# An antibody Fv against ribosomal protein bL27

Target, large ribosomal subunit protein bL27 from an unclassified Candidatus Dependentiae bacterium: MATSKSGGSTSNGRDSIGKRLGCKRFDNQFVNCGEILVRQRGTKVNPGNNVKRGKDDTLFAIKPGFVKYYSGFKGRKFVKILEKLEA

Starting antibody Fv: VH: QVQLVQSGAEVRKPGASVTVSCKTSGYISEAINVVWVRQAPGQGLEWMGVILIKYGSTYFAQKFKGRVTLTRDTSTSTVFMELSSLRSDDTAIYYCARNRDPYEDDDTVGTLFFWGQGTLVTVSS VL: DIVMTQSPLSLPVTPGEAASISCRSSQSLLRSDGVNKLDWYLQKPGQSPQLLIYLASNRHTGVPHRFSGSGSGTEFTLKISRVEAEDVGVYYCMQSIRLYTFGQGTKVEIK

The predicted pose of the binder on its target:
Amino acid sequence: MATSKSGGSTSNGRDSIGKRLGCKRFDNQFVNCGEILVRQRGTKVNPGNNVKRGKDDTLFAIKPGFVKYYSGFKGRKFVKILEKLEA
Amino acid sequence: QVQLVQSGAEVRKPGASVTVSCKTSGYISEAINVVWVRQAPGQGLEWMGVILIKYGSTYFAQKFKGRVTLTRDTSTSTVFMELSSLRSDDTAIYYCARNRDPYEDDDTVGTLFFWGQGTLVTVSS
Amino acid sequence: DIVMTQSPLSLPVTPGEAASISCRSSQSLLRSDGVNKLDWYLQKPGQSPQLLIYLASNRHTGVPHRFSGSGSGTEFTLKISRVEAEDVGVYYCMQSIRLYTFGQGTKVEIK
Repeated sequence: MATSKSGGSTSNGRDSIGKRLGCKRFDNQFVNCGEILVRQRGTKVNPGNNVKRGKDDTLFAIKPGFVKYYSGFKGRKFVKILEKLEA
Repeated sequence: QVQLVQSGAEVRKPGASVTVSCKTSGYISEAINVVWVRQAPGQGLEWMGVILIKYGSTYFAQKFKGRVTLTRDTSTSTVFMELSSLRSDDTAIYYCARNRDPYEDDDTVGTLFFWGQGTLVTVSS
Repeated sequence: DIVMTQSPLSLPVTPGEAASISCRSSQSLLRSDGVNKLDWYLQKPGQSPQLLIYLASNRHTGVPHRFSGSGSGTEFTLKISRVEAEDVGVYYCMQSIRLYTFGQGTKVEIK
């Protein structure tokens, strides 16, 4: 594990385990392209506009912009990238 | 180790275009960006734009929007920066730079771990 | 747009003395999960820039321990505890929380 750059952590060295699953970015946060939005096992969150699913179901932003989580059909969860922050 | 190798120096007249290539070694994952930065003589570093290699997405600094085009050839792992309508104040060294694979660290996509050697573009009449 | 302001812009130093370079941003570089998206680069004379410190305080592989980074949010500092002749060059901070912006650079030279 890298010397943790995850928020709020002061842990020393690599937590030799502990893949950090979950949403890595918050709603309305600006991200650059290529940034990881969600690490997950399986597709608990689905890719919306401007998001791609990579190997191991990790979700990436493919454009810079603002993160938006939303519910779709049958309550399925999605994440997209918006060019402008919704007011 | 990842290496970025740029094409050689160029001389152009005002009004022309120039293309600088940047070839990267190493694996290209979903999160690898190439960033273009220039440096005019005696001046600081200036960000020009970024391309996400795998998907071809691009974004540009407002100053260069409309004059800069970034493309890539994924089969050769090469990025191309074209600057058009050249002016004498476009004389500069042009650098490509990129991040390392963020599978080891989620937070470093914006960090430029690897830099090319620079390409001098001279615009003169 | 985020403005990055370095001070001083010129920093003559005597070898063996400490040096301190400030970088201020017009907006917070602290991501909501606590990560500061601020990096430091050194460009030695005649060379390409090279990474020194990433995410405010992490030394890149091979960077001597006399270099340290600190700060959070809008104010960041790079310190060199004892300047050596090989540390001459121009130091840049760069934000990457919203696209990319470099500071103006701080030229460090031996007096």

The site combined strands and loops. The heavy chain covered target C33 to I36, F60 and I62, and reached the basic residues K24, R39, K52 and K55. The light chain met target R25, F26, Q29, F30 and N32, and the chains converged at target P64.

All structures and binding effects described here were computed, not measured. Residues are numbered sequentially along each chain, and each variant was made from the best design so far, the baseline.

## 1. Heavy E30->Y + heavy V50->I + light L55->E

Heavy E30, in CDR-H1, lay against target G54 and F60, and heavy V50, in CDR-H2, against target C33. Light L55, in CDR-L2, had no steady contact. Together the mutations were predicted to weaken binding greatly, and the baseline stayed. The variant could not be placed reliably on the target, leaving no way to single out a cause.

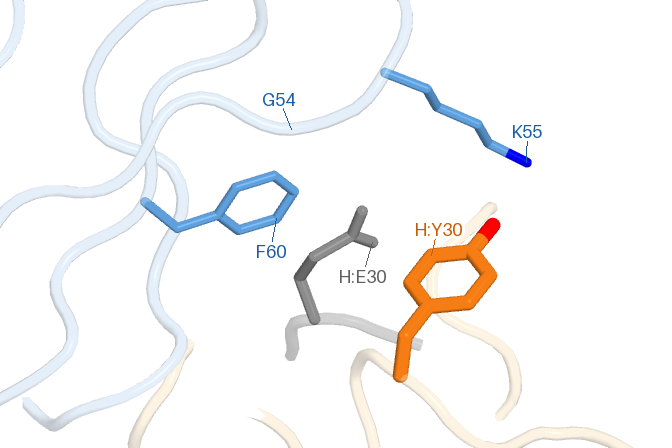
Heavy E30->Y, laid onto the earlier pose near target G54, K55 and F60, with the old side chain gray, the new one orange and the target's residues blue. These views use one predicted model apiece and draw its polar contacts as dashes; the text counts only contacts that most of the models share.

## 2. Heavy Y59->F

Heavy Y59, in CDR-H2, rested on target P64. Removing its hydroxyl left the prediction essentially unchanged, so the tyrosine remained. The phenylalanine touched target C33 and K63 as well as P64, to no evident benefit. The ring, common to both residues, probably did the useful work.

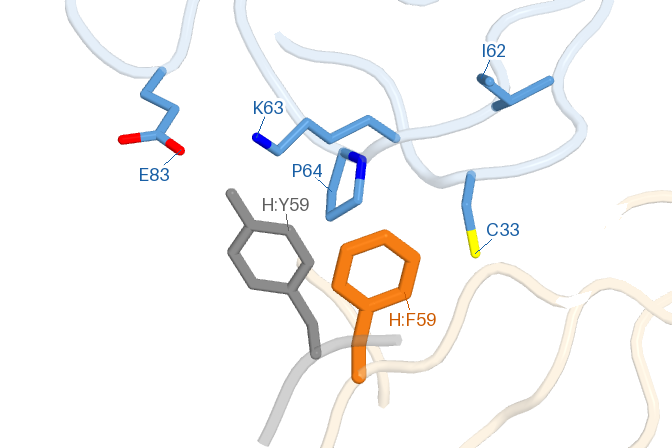
Heavy Y59->F with target C33, I62, K63, P64 and E83.

## 3. Light S96->G

Light S96, in CDR-L3, hydrogen-bonded through its backbone to target N32. Glycine was predicted to be tolerated, without an advantage, and was not adopted. The bond survived, as one might expect of an interaction that needs no side chain.

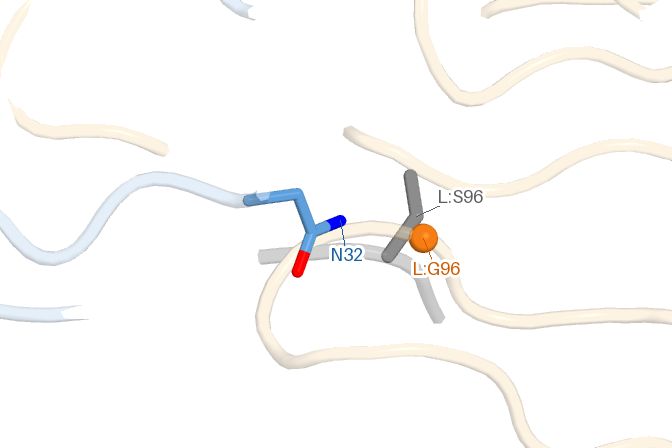
Light S96->G with target N32.

## 4. Heavy E30->V

This mutation put a short, branched hydrocarbon in place of the glutamate lying against target G54 and F60. The calculation had no real preference, and the baseline stood. Valine kept F60 but lost G54, while heavy L52 lost touch with target G34. The negative charge was apparently dispensable in this setting.

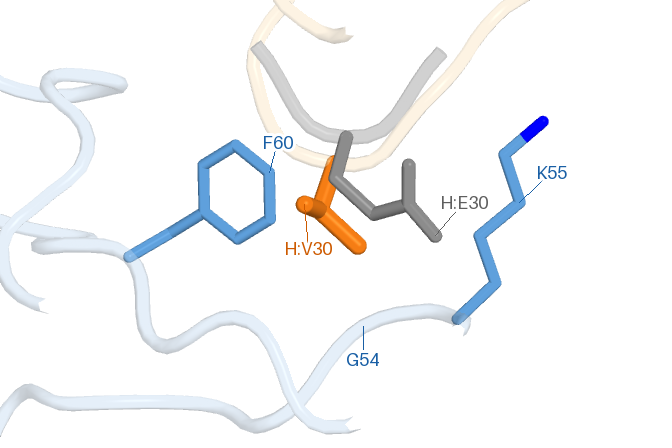
Heavy E30->V with target G54, K55 and F60.

## 5. Light L99->F

Light L99, in CDR-L3, touched target P64 and made a backbone hydrogen bond to target N32. With phenylalanine the modelled interface improved, and this became the baseline. The new residue kept those interactions and also reached target F30. A broad ring suits a patch formed by phenylalanine and proline, and the added nonpolar packing likely explained the gain.

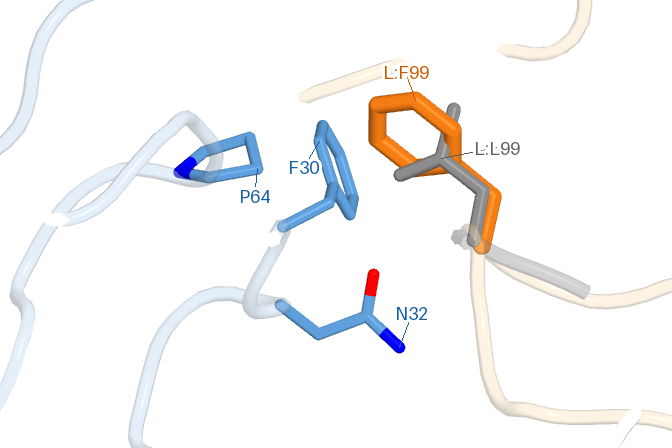
Light L99->F with target F30, N32 and P64.

## 6. Heavy V50->I + light S32->D + light N58->R

Heavy V50 now only grazed target C33. Light S32, in CDR-L1, lay on target F26 and hydrogen-bonded to Q29, while light N58, in CDR-L2, had no steady contact. The combination came out level in the prediction and was set aside.

The longer isoleucine sat more fully against C33. Aspartate touched Q29 but gave up the hydrogen bond and F26, arginine found no partner, and heavy A31 lost target G34. Small gains and losses may have cancelled. The result also suggested that isoleucine alone had not undone variant 1.

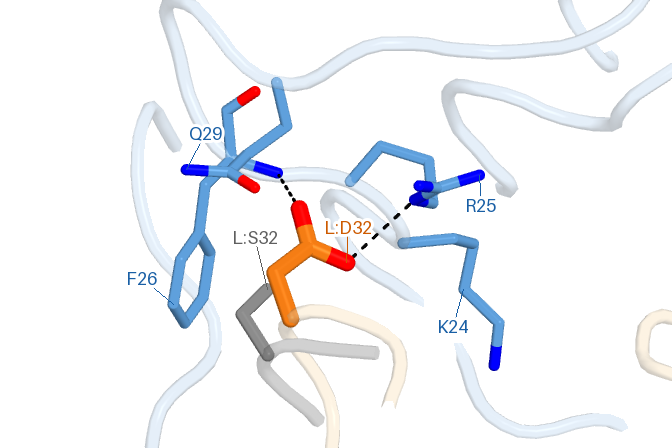
Light S32->D with target K24, R25, F26 and Q29, the old binder laid onto the new pose.

## 7. Heavy L52->G

Heavy L52, in CDR-H2, was seated against target C33 and I62. Removing its side chain was strongly disfavored by the calculation, and leucine stayed. Glycine made no steady contact, and the pose shifted. The leucine probably anchored the heavy chain on this nonpolar patch, although the extra flexibility of glycine could also have unsettled the loop.

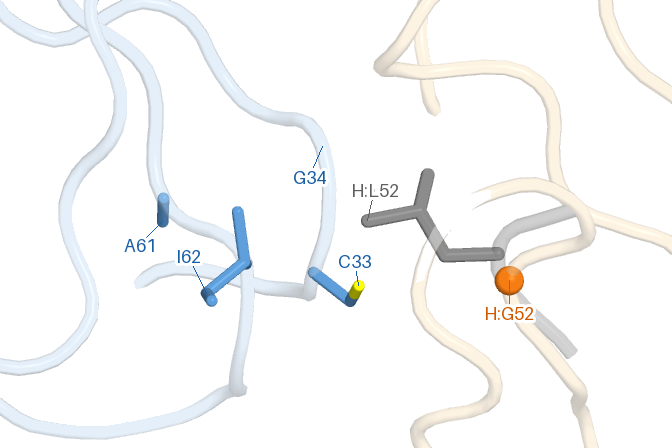
Heavy L52->G with target C33, G34, A61 and I62.

## 8. Light S57->Q

Light S57, in CDR-L2, had no lasting contact with the target. Glutamine made no appreciable difference to predicted binding and was not retained. It too found no partner, consistent with a position outside the interface. Heavy Y59 lost contact with target K63, apparently at little cost.

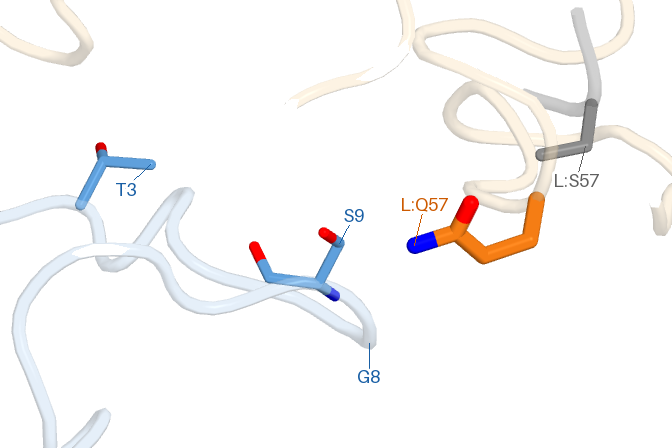
Light S57->Q with target T3, G8 and S9.

## 9. Heavy Y55->Q + heavy D107->G + light R98->S

Heavy Y55, in CDR-H2, lay against target K52 and I62, and light R98, in CDR-L3, against target F30. Heavy D107, in CDR-H3, had no steady contact. This variant came out far behind in the prediction and was dropped. No dependable pose emerged. Shrinking the side chains at heavy 55 and light 98 may have removed needed packing, or glycine may have loosened CDR-H3, but these effects could not be separated.

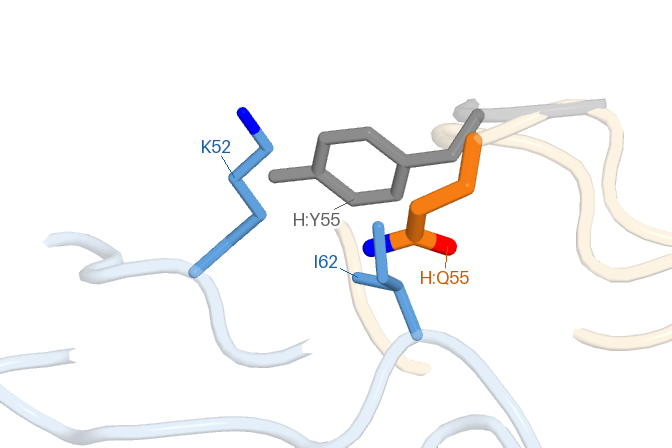
Heavy Y55->Q, laid onto the earlier pose near target K52 and I62.

## 10. Heavy D106->A + light Y54->W + light F99->P

Heavy D106, in CDR-H3, formed salt bridges with target K24 and R39 and touched I36. Light Y54, in the framework, had no steady contact, while light F99 met target F30, N32 and P64. The modelled interface deteriorated, so the baseline was kept.

Alanine still touched I36 but could not pair with the basic residues. Proline preserved the contacts of light 99, and tryptophan just brushed target T10. The pose shifted, bringing heavy N33 against target C33, and heavy S57 against I62 and K63, as heavy Y59 left K63. The lost salt bridges were a plausible cause, though not an isolated one.

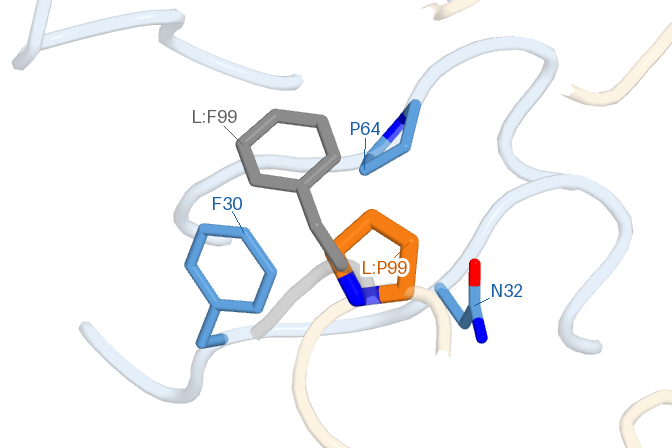
Light F99->P with target F30, N32 and P64.

## 11. Heavy N33->L + heavy S57->I + light R98->E

Heavy N33, in CDR-H1, and heavy S57, in CDR-H2, hydrogen-bonded to the backbone of target C33 and I62, respectively. Light R98 lay on target F30. These mutations were predicted to be damaging and were not carried forward.

Leucine and isoleucine side chains cannot make such bonds: the former only skimmed C33, and the latter simply rested on I62. Glutamate still touched F30. In the shifted pose, heavy E30 and Y59 gained bonds to the target backbone, but heavy A31, heavy Y55 and light R31 lost packing on target G34, I62 and R25, respectively. Either the missing polar contacts or the charge reversal could have contributed.

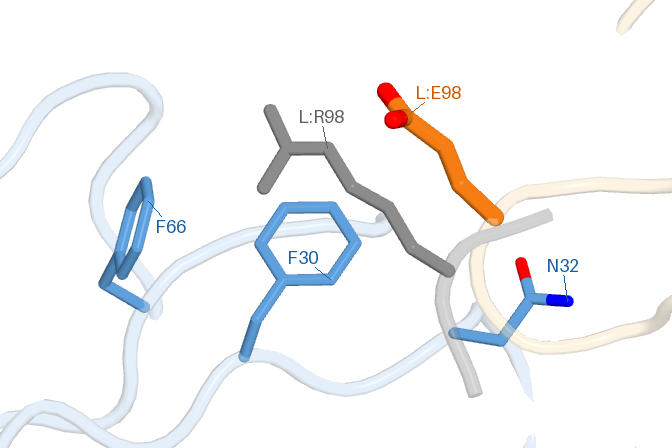
Light R98->E with target F30, N32 and F66.

## 12. Heavy Y55->W + heavy V109->T + light R98->F

Heavy Y55 touched target K52 and I62, heavy V109 in CDR-H3 touched target G34 and E35, and light R98 touched target F30. The set was predicted to strengthen binding and became the baseline.

Tryptophan kept the tyrosine's partners and extended to target F60. Phenylalanine met both F30 and P64, and threonine kept the valine's contacts. Heavy E30 moved from F60 to target K55, bonding to its backbone, and heavy Y59 reached target C33. Heavy A31 lost target G34, and heavy N33 lost its bond to C33, which was evidently not essential. Broader aromatic packing was a reasonable explanation, but no mutation could be credited individually.

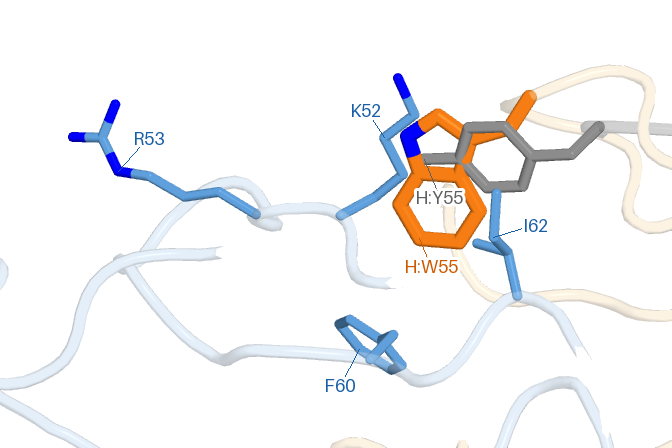
Heavy Y55->W with target K52, R53, F60 and I62.

## 13. Light N36->Y

Light N36, in CDR-L1, made no steady contact with the target. The prediction was indifferent to tyrosine, and asparagine remained. The larger side chain did not engage the target either, so its ring presumably had nothing to add.

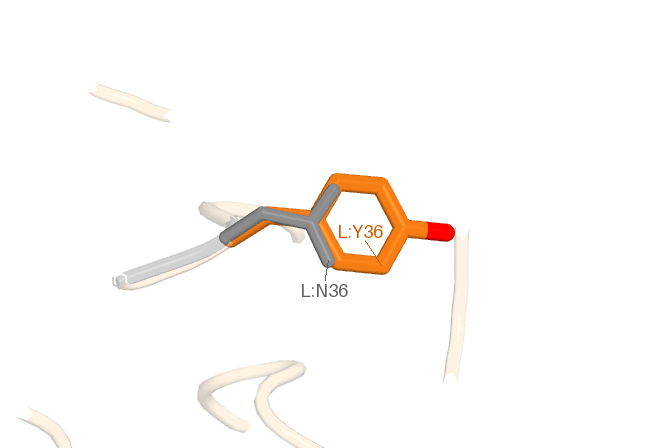
Light N36->Y, with no target residue close enough to be drawn.

## 14. Light Y100->S

Light Y100, in CDR-L3, likewise lacked a steady target contact. Serine was favored by the calculation and entered the baseline. It touched target N32 only faintly, which hardly explained the gain.

The larger changes were in CDR-H2, where heavy V50, L52 and S57 gained packing on target C33, G34 and I62, respectively. Heavy Y59 gave up its contacts with C33 and I62, including a hydrogen bond. Removing the bulky ring may have let the heavy chain settle differently against the target.

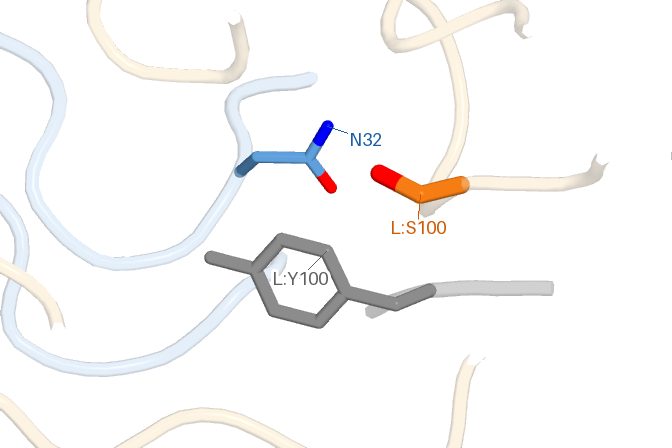
Light Y100->S with target N32.

## 15. Heavy Y59->F

The mutation from variant 2 recurred on the newer baseline, where heavy Y59 rested on target P64. Predicted binding again stayed about the same, and tyrosine was kept. Phenylalanine preserved the P64 contact, reinforcing the inference that the hydroxyl mattered little.

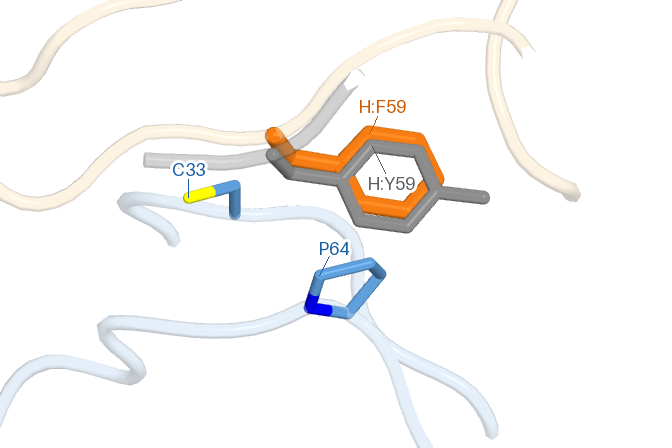
Heavy Y59->F with target C33 and P64.

## 16. Light S32->N

Light S32 still lay against target F26 but no longer bonded to Q29. Asparagine came out neither ahead nor behind in the prediction, leaving the baseline unchanged. It touched the same ring and added no hydrogen bond. This position seemed to accommodate several small polar residues.

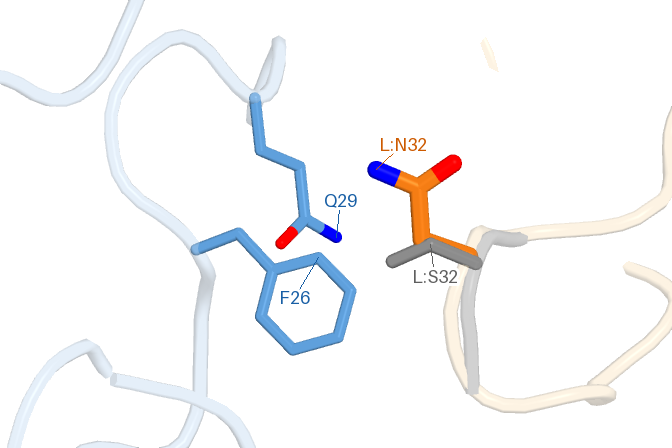
Light S32->N with target F26 and Q29, the old binder laid onto the new pose.

## 17. Heavy A31->S

Heavy A31, in CDR-H1, sat against target F60. Adding a hydroxyl was predicted to be neutral, so alanine stayed. Serine kept the contact, while heavy P102 gained F60 and heavy E30 lost target G54. Either small side chain appeared to fit beside the ring.

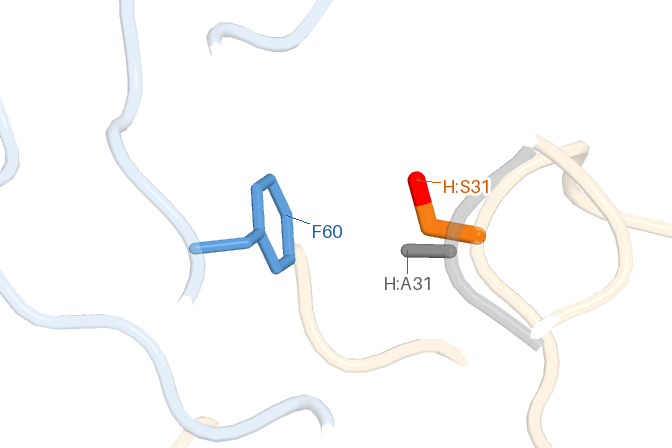
Heavy A31->S with target F60.

## The resulting design

The best design was variant 14, carrying heavy Y55->W + heavy V109->T + light R98->F + light L99->F + light Y100->S. It came out far ahead of the starting antibody in the prediction, with a confidently modelled interface.

Its sequence: VH: QVQLVQSGAEVRKPGASVTVSCKTSGYISEAINVVWVRQAPGQGLEWMGVILIKWGSTYFAQKFKGRVTLTRDTSTSTVFMELSSLRSDDTAIYYCARNRDPYEDDDTTGTLFFWGQGTLVTVSS VL: DIVMTQSPLSLPVTPGEAASISCRSSQSLLRSDGVNKLDWYLQKPGQSPQLLIYLASNRHTGVPHRFSGSGSGTEFTLKISRVEAEDVGVYYCMQSIFFSTFGQGTKVEIK

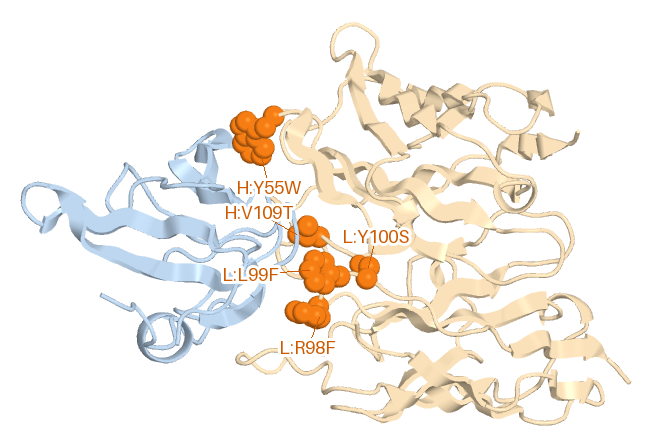
The whole final complex, with the target pale blue, the binder pale orange and side chains that differ from the start as orange spheres.

## What this target wants from a binder

The predictions favored broad coverage of the target's nonpolar patches. Around target C33, G34, F60 and I62, that meant leucine at heavy 52 and an aromatic residue at heavy 55, supported by heavy Y103 on target F60 and the stretch from K55 to T58. Around target F30 and P64, it meant phenylalanine at light 99 and either tyrosine or phenylalanine at heavy 59. Heavy W55 and light F98 were favored as part of a set with heavy T109. At light 100, serine was preferred to tyrosine, probably for indirect reasons.

The best model also kept heavy D106 paired with target K24 and R39, heavy S57 bonded to the backbone of target I62, and the CDR-L3 backbone bonded to target N32. An acid at heavy 106 and a small hydrogen-bonding residue at heavy 57 looked worth preserving, although each was replaced only alongside other mutations.

The clearest thing to avoid, by these predictions, was stripping the side chain from heavy 52. Shrinking heavy 55 and light 98 was also suspect. Enlarging residues that stayed clear of the target, such as light 36 and 57, brought no predicted benefit.